Target, a thioesterase domain-containing protein from Pseudomonadota: MFFSDDIKDVAPYNFVLARFEIDFFSSLSFPGTVRAGVGVLRVGKTSLLLKQALFNPARCVAEAYSTIVATDPATGRPRELGDALRMQFRRWLLGPERPQID

Starting design, an 89-residue minibinder: MEFEFPLGNNEFKAPPPFKVDFEKIREILKRKLKEAKGSGDNKRVIIEIDGKGNIPITLKNLNPKDEDKIEAVLIMISAVARFLEAVLN

Predicted complex (target, then binder):
């Protein structure tokens, strides 16, 4: 809470899904619930690489990768993530960060 | 971070600032999966949303029923929405 406003990153953002890849290991069991895990593999200049897993109920039934891009709401162009926001996403890194690719 | 979802009858919404049209994704997935039946194991499905370009979605190991695949994809994308909301708030 006390940080995204301290930096020049007070500009608004939209976030869009640029890429999604999922691998299925087994069927889902209906009815019921699933648990969806989300963590961060990399925080880039304008993007996030997320890793996801789906459990039903305790068995990992799928894993996925999402690429999310921060954009300027007015133009739709990619916008650089501010330092405070990058630090917040880094709290959820799942391990050593992958090399930057932006 | 971990989120729970019921299987079936989810109402998928992405609060701002995550820009996703879940119903459009669902319809495109239904069509693409129907067209791709009998194809190889690693099928790339491209979703075009409002002329903004394609969002590549790759489906691997297509053993689950099409309905299960669609539900899983929507749940996983919705989990991204919840993750973003949690981090941004």
């Amino acid at each position: 809470m006390f940080f995204s406003d301290d930096i020049k990153d007070v500009a608004p953002y939209n976030f869009v899904l640029a890429r999604f890849e999922i691998d299925f290991f087994s069927s889902l069991s209906f009815p019921g619930t699933v648990r969806a895990g989300v963590g961060v593999l990399r925080v880039g200049k304008t993007s996030l690489l997320l890793k996801q897993a789906l459990f039903n109920p305790a068995r990992c039934v799928a894993e996925a990768y999402s690429t999310i891009v921060a954009t300027d709401p007015a133009t739709g162009r990619p916008r650089e993530l501010g330092d405070a926001l990058r630090m917040q996403f880094r709290r959820w890194l799942l391990g050593p960060e992958r090399p930057q690719i932006d | 971070m971990e989120f729970e979802f019921p299987l079936g009858n989810n109402e998928f919404k992405a609060p701002p600032p995550f820009k996703v049209d879940f119903e459009k994704i669902r319809e495109i997935l239904k069509r693409k999966l129907k067209e791709a039946k009998g194809s190889g194991d690693n099928k790339r499905v491209i979703i075009e949303i409002d002329g903004k370009g394609n969002i590549p979605i790759t489906l691997k190991n297509l053993n689950p029923k099409d309905e299960d695949k669609i539900e899983a994809v929507l749940i996983m994308i919705s989990a991204v929405a919840r993750f973003l909301e949690a981090v941004l708030n």

The site comprised a largely hydrophobic sheet face and two exposed strand edges. The binder's first strand and following loop paired with target G32 to V38, and its third strand with target F20 to F24. Its second helix lay across the sheet, reaching target F89 and W92, while a loop held target F15. All structures and binding outcomes here were computed by a structure prediction model; none was measured experimentally. Each round introduced mutations into the parent, the best binder up to that point.

Round 1 combined P17L with F83I and tied with the parent by the score. Binder L17 kept the backbone hydrogen bond to target F15 but lost target N14. Binder F83 had touched target V38, V40, L50, F89 and W92, whereas the smaller isoleucine reached only V38. The contacts did not explain why these losses were tolerated, and the parent was retained.

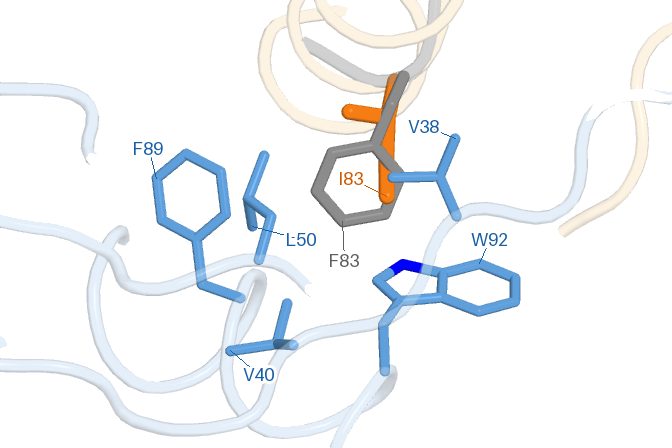
Binder F83I, with the old side chain in gray, the new one in orange and target V38, V40, L50, F89 and W92 in blue. Each close-up shows one of several predicted models, with close polar atoms joined by dashes; some don't hold up in repeat predictions, and the text doesn't count them.

In round 2, F18N with F83Y was inferior by the score. Binder Y83 preserved the phenylalanine's contacts and added a hydrogen bond to the target F89 backbone. Position 18 exchanged target F15, V16, L17 and I68 for D5, and neighbouring binder K19 lost its backbone bond to F15. Replacing the ring with a small polar group probably loosened the loop, although neither mutation was tested alone.

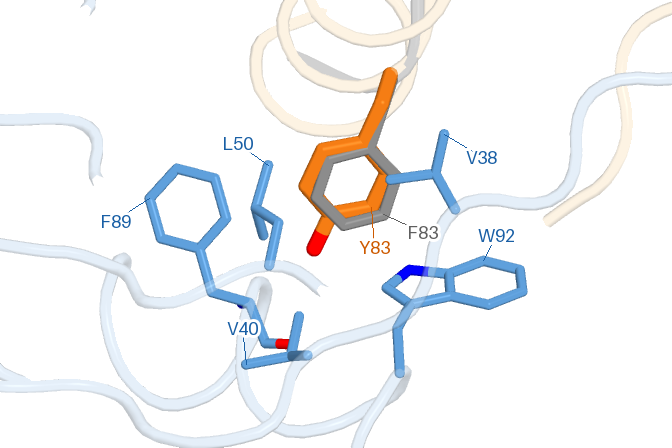
Binder F83Y among target V38, V40, L50, F89 and W92.

I77V and V80F, in round 3, also gave an inferior design. Shortening binder residue 77 removed its contacts with target L17 and F20. Binder F80 reached L17 while keeping target L50 and I68, but the binder loop lost its backbone bonds to target F15. A gap at 77 or crowding by the rigid ring at 80 could have been responsible.

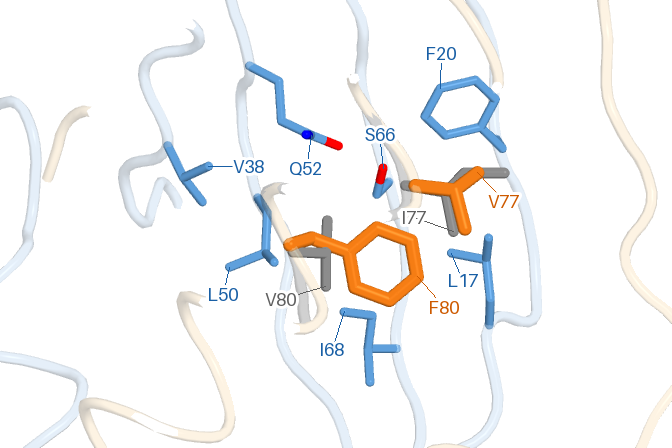
Binder V80F and I77V with target L17, F20, L50 and I68.

Round 4 paired E2N with I75V and left the score essentially unchanged. The salt bridge from binder E2 to target R35 became a hydrogen bond, and binder V75 still touched target V34. Each position kept its partner, which may explain the tolerance. Neither mutation was adopted.

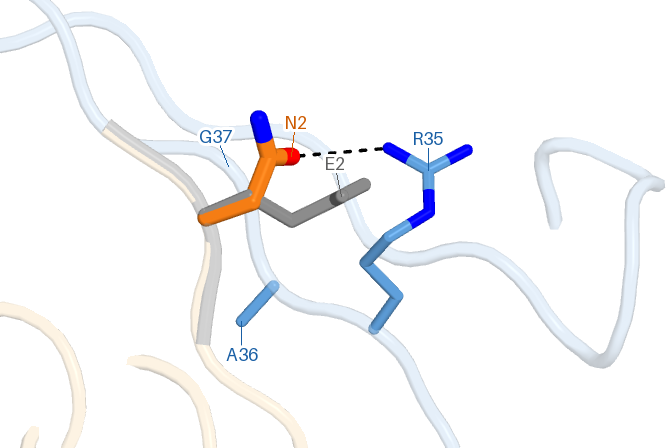
Binder E2N beside target R35, A36 and G37.

E4I with K19R was level with the parent in round 5 and was set aside. Binder residue 4 only grazed target T33 to R35 in either form. Arginine at 19 reproduced lysine's contact with target N14 and its backbone bond to target F15, as expected of a conservative exchange.

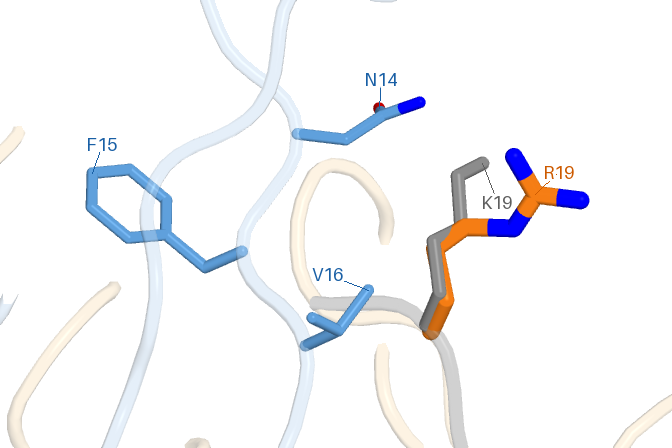
Binder K19R beside target N14, F15 and V16.

Round 6 introduced I57H and K60R, which scored comparably to the parent and did not replace it. Position 57 lost target F20, and position 60 lost its salt bridge to target E21 and backbone bonds to I22 and F24. The binder's second strand apparently compensated: R44 formed a salt bridge with target D23, and V45 a backbone bond with target I22.

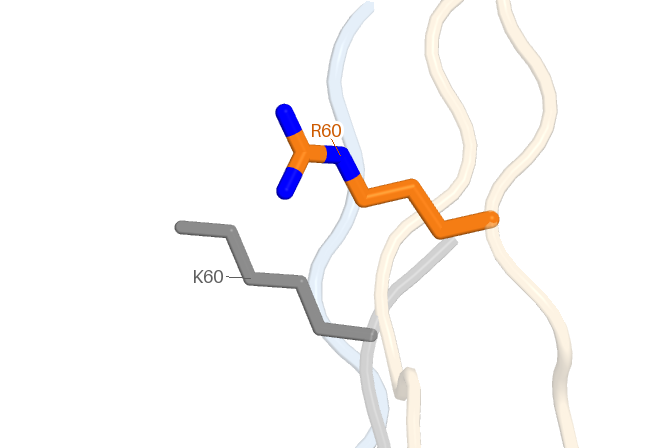
Binder K60R, with the old binder overlaid on the new pose and no target residue near enough to draw.

L59D and L84I produced another tie in round 7, so the parent stood. Binder residue 59 gave up marginal contacts with target I22 and F24, while I84 kept target F15 but lost F89. Binder R44 left the similarly charged target R19 and paired with D23, perhaps offsetting these losses.

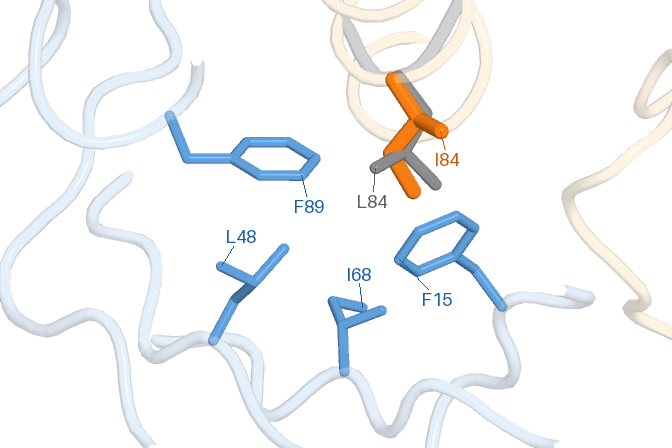
Binder L84I with target F15, L48, I68 and F89.

In round 8, N10D with I55V was superior by the score and became the parent. Binder residue 10 had no persistent target contact in either form, and residue 55 touched target L17 in both. Elsewhere, binder D68 gained a hydrogen bond to the target L28 backbone, and binder E71 met target F30. The benefit may have been indirect, since the mutated residues' own contacts did not account for it.

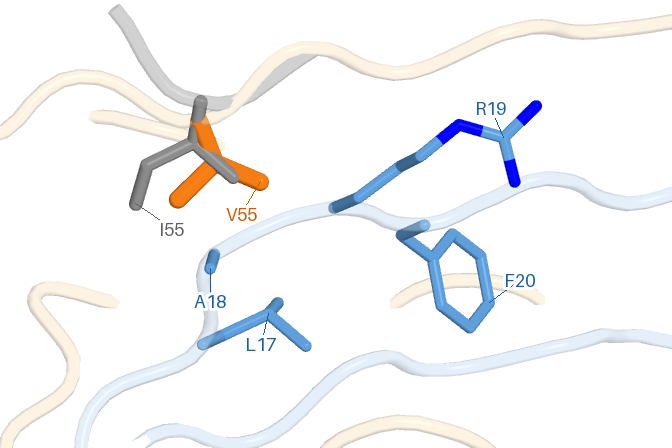
Binder I55V near target L17, A18, R19 and F20.

Round 9 tested K52E and S78E, with no appreciable change in score. Neither position engaged the target consistently before or after, which probably explains why the added negative charge mattered little. Both were dropped.

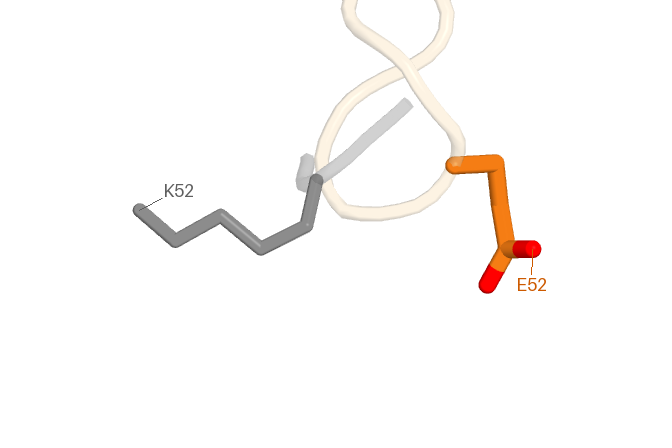
Binder K52E, with the old binder superimposed on the new pose and no target residue within drawing range.

K19V with K69F matched the parent in round 10 and was not kept. Binder V19 maintained the contact with target N14 and the bond to F15, which uses the backbone and needs no charged side chain. Binder F69 rested against target F24, as the lysine had.

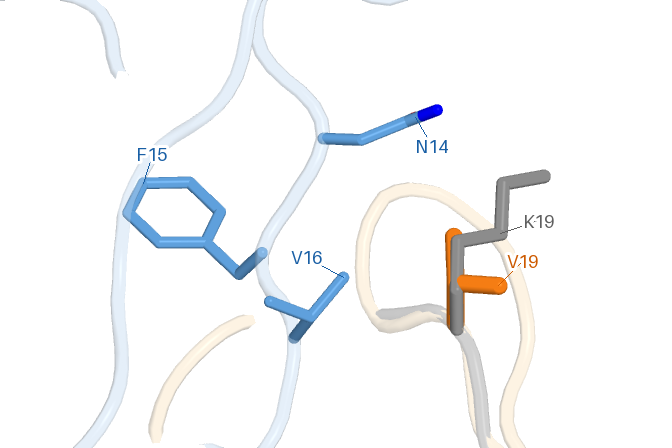
Binder K19V with target N14, F15 and V16.

Round 11 combined K19V with the reversion V55I and was likewise equivalent, leaving the parent in place. Both positions kept their partners, target N14 and F15 for residue 19 and target L17 for residue 55. This suggested that valine at 55 was not essential to the gain in round 8.

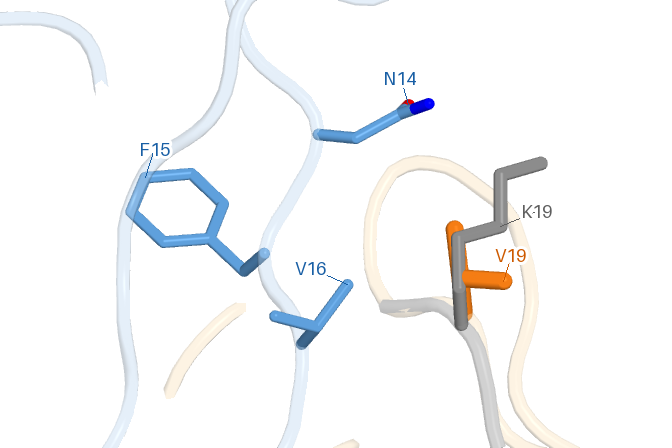
Binder K19V alongside target N14, F15 and V16.

V55I with T58D, in round 12, proved inferior by the score. Binder I55 still touched target L17. Binder D58 retained threonine's backbone bonds to target F20 and I22 but placed a negative charge beside target E21. Because V55I had just been tolerated, repulsion between the carboxylates was the likelier cause.

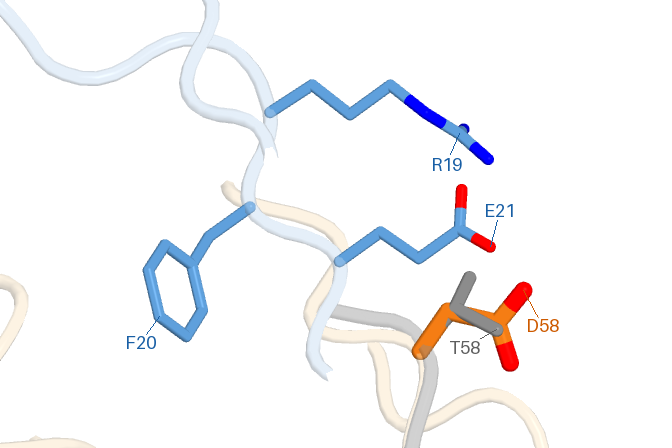
Binder T58D opposite target R19, F20 and E21.

Round 13 brought L7F and D68Q, and the result was inferior to the parent. Binder F7 kept the backbone bond to target G32 but no longer nestled against G32 and T33. Binder Q68 reached target F30 but lacked aspartate's hydrogen bond to the target L28 backbone. Either larger side chain may have fitted this target loop poorly.

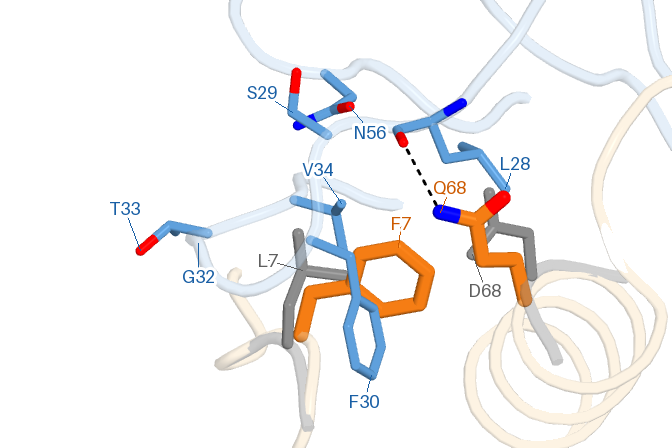
Binder L7F and D68Q with target L28, F30, G32, T33 and V34.

The score also rated E4F with K60R inferior in round 14. Binder residue 4 shifted from target T33 to R35, and binder L7 lost T33 as well. Binder R60 kept its backbone bonds and formed salt bridges with both target E21 and D23. The extra charge pair thus did not ensure improvement, and the contacts identified no clear cause.

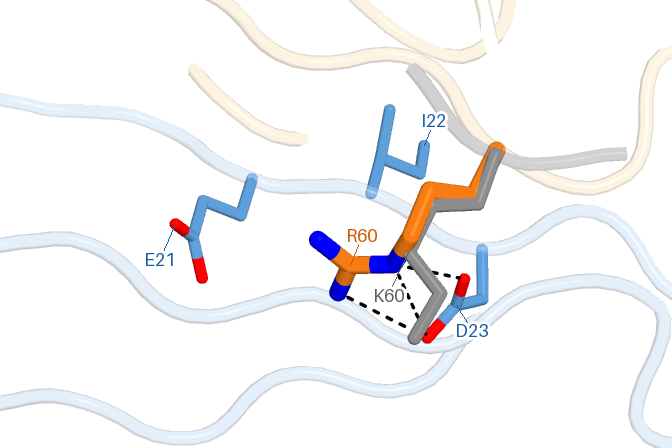
Binder K60R opposite target E21, I22 and D23.

In round 15, L59I plus I77V was inferior by the score. Binder I59 added target I22 to its contact with F24, and V77 still reached target L17 and F20, so lost partners offered no explanation. I77V had now appeared in two inferior variants, hinting that valine filled this hydrophobic space less well.

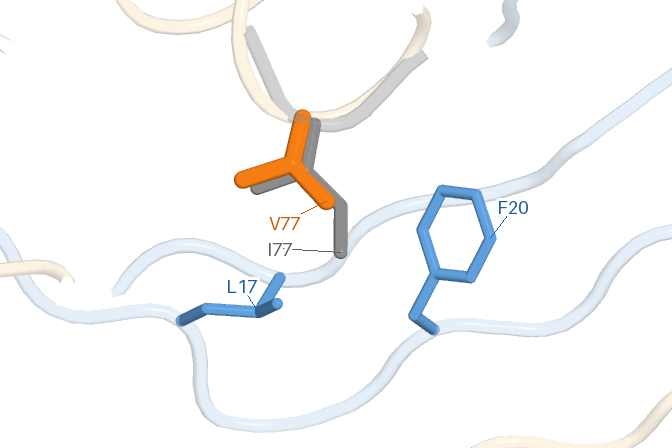
Binder I77V against target L17 and F20.

M1I and V87K made the round 16 design far inferior to the parent. Binder I1 preserved the backbone bond to target V38 and the contact with W92. Position 87 moved from target Q88 and F89 to F89 and W92. Placing a charged lysine in this nonpolar patch plausibly carried a desolvation cost, although a contribution from M1I could not be excluded.

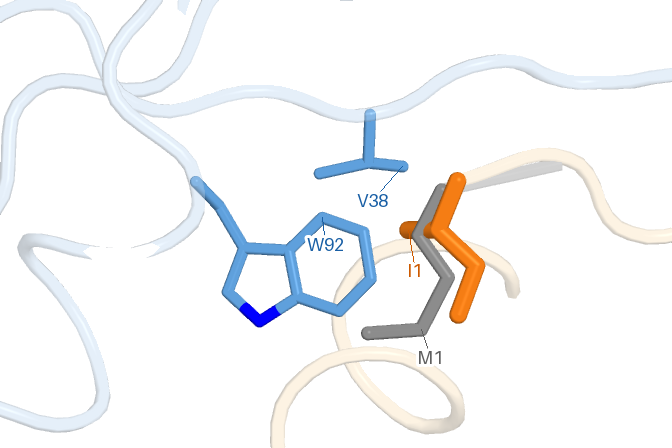
Binder M1I with target V38 and W92.

Round 17 introduced F18Y and K60Y; the variant was superior by the score and became the parent. Binder Y18 kept only target F15 of the phenylalanine's partners, and Y60 lost lysine's hold on target E21 to F24. The binder's second strand took over this edge from the third, with binder R44 forming a salt bridge to E21 and the adjoining K43 a backbone bond to F24. The new pairing probably mattered more than direct tyrosine contacts, though similar shifts in rounds 6 and 7 had only tied.

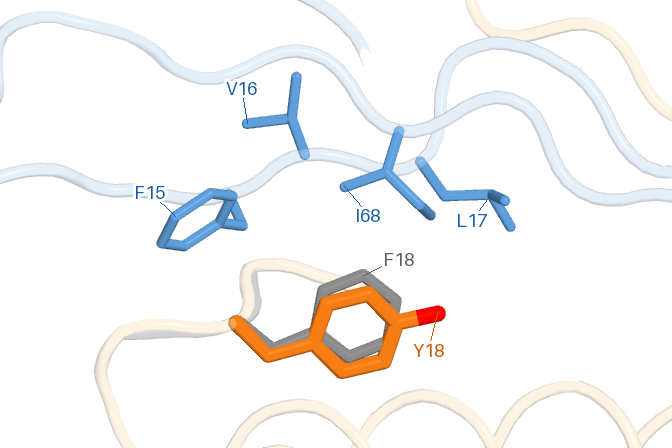
Binder F18Y with target F15, V16, L17 and I68.

K43R with V80L, in round 18, scored on a par with the parent and was not adopted. Binder R43 held target F24 as lysine had. Binder L80 added target Q52 and S66 to L50 and I68, but binder F83 lost L50, suggesting that packing was merely redistributed.

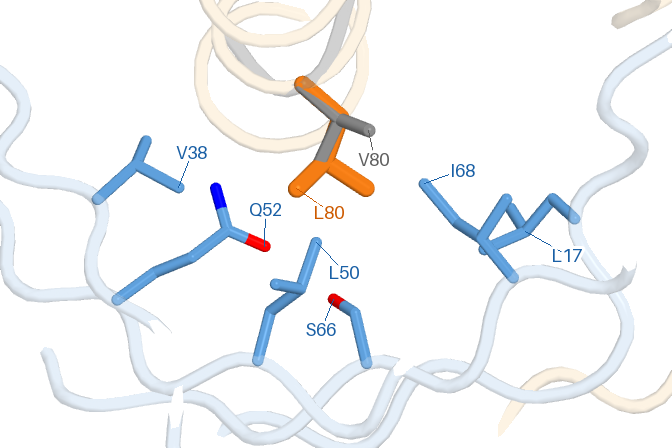
Binder V80L among target L50, Q52, S66 and I68.

The best design came from round 17, carried N10D, F18Y, I55V and K60Y, and was far superior to the start by the score, with a confidently predicted interface: MEFEFPLGNDEFKAPPPYKVDFEKIREILKRKLKEAKGSGDNKRVIIEIDGKGNVPITLYNLNPKDEDKIEAVLIMISAVARFLEAVLN

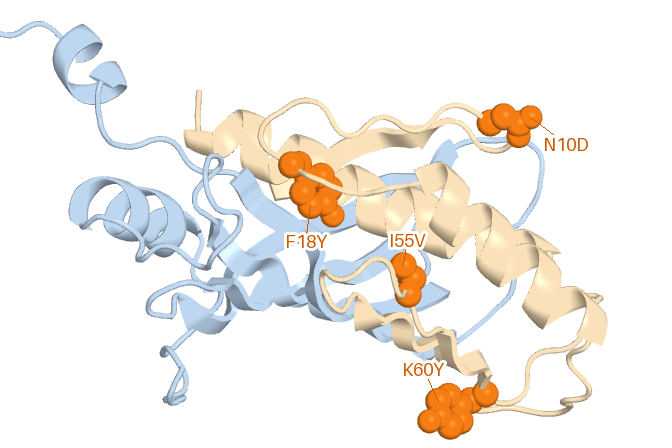
The final complex, with the target in pale blue, the binder in pale orange and side chains that differ from the start as orange spheres.

Overall, the predictions favored backbone pairing along both target edges with a hydrophobic helix between them. Binder M1, F3, F5 and L7 bonded to target V38, A36, V34 and G32. On the other edge, binder K43, V45, I47 and I49 bonded to target F24, I22, F20 and A18, supported by complementary charges: binder R44 against target E21 and D23, and binder E48 against target R19. Nonpolar binder M76, I77 and V80 covered the sheet, while F83, L84, V87 and L88 met the target helix. The best design also had an aromatic residue at 18 against target F15 and an aspartate at 68 bonded to the target L28 backbone.

Binder position 19 accepted lysine, arginine or valine, and positions 55, 75 and 80 tolerated modest aliphatic exchanges. With the caveat that mutations were always tested in pairs, the predictions disfavored lysine at 87, an acid facing target E21, asparagine at 18, a shorter side chain at 77, and phenylalanine at 7 or 80.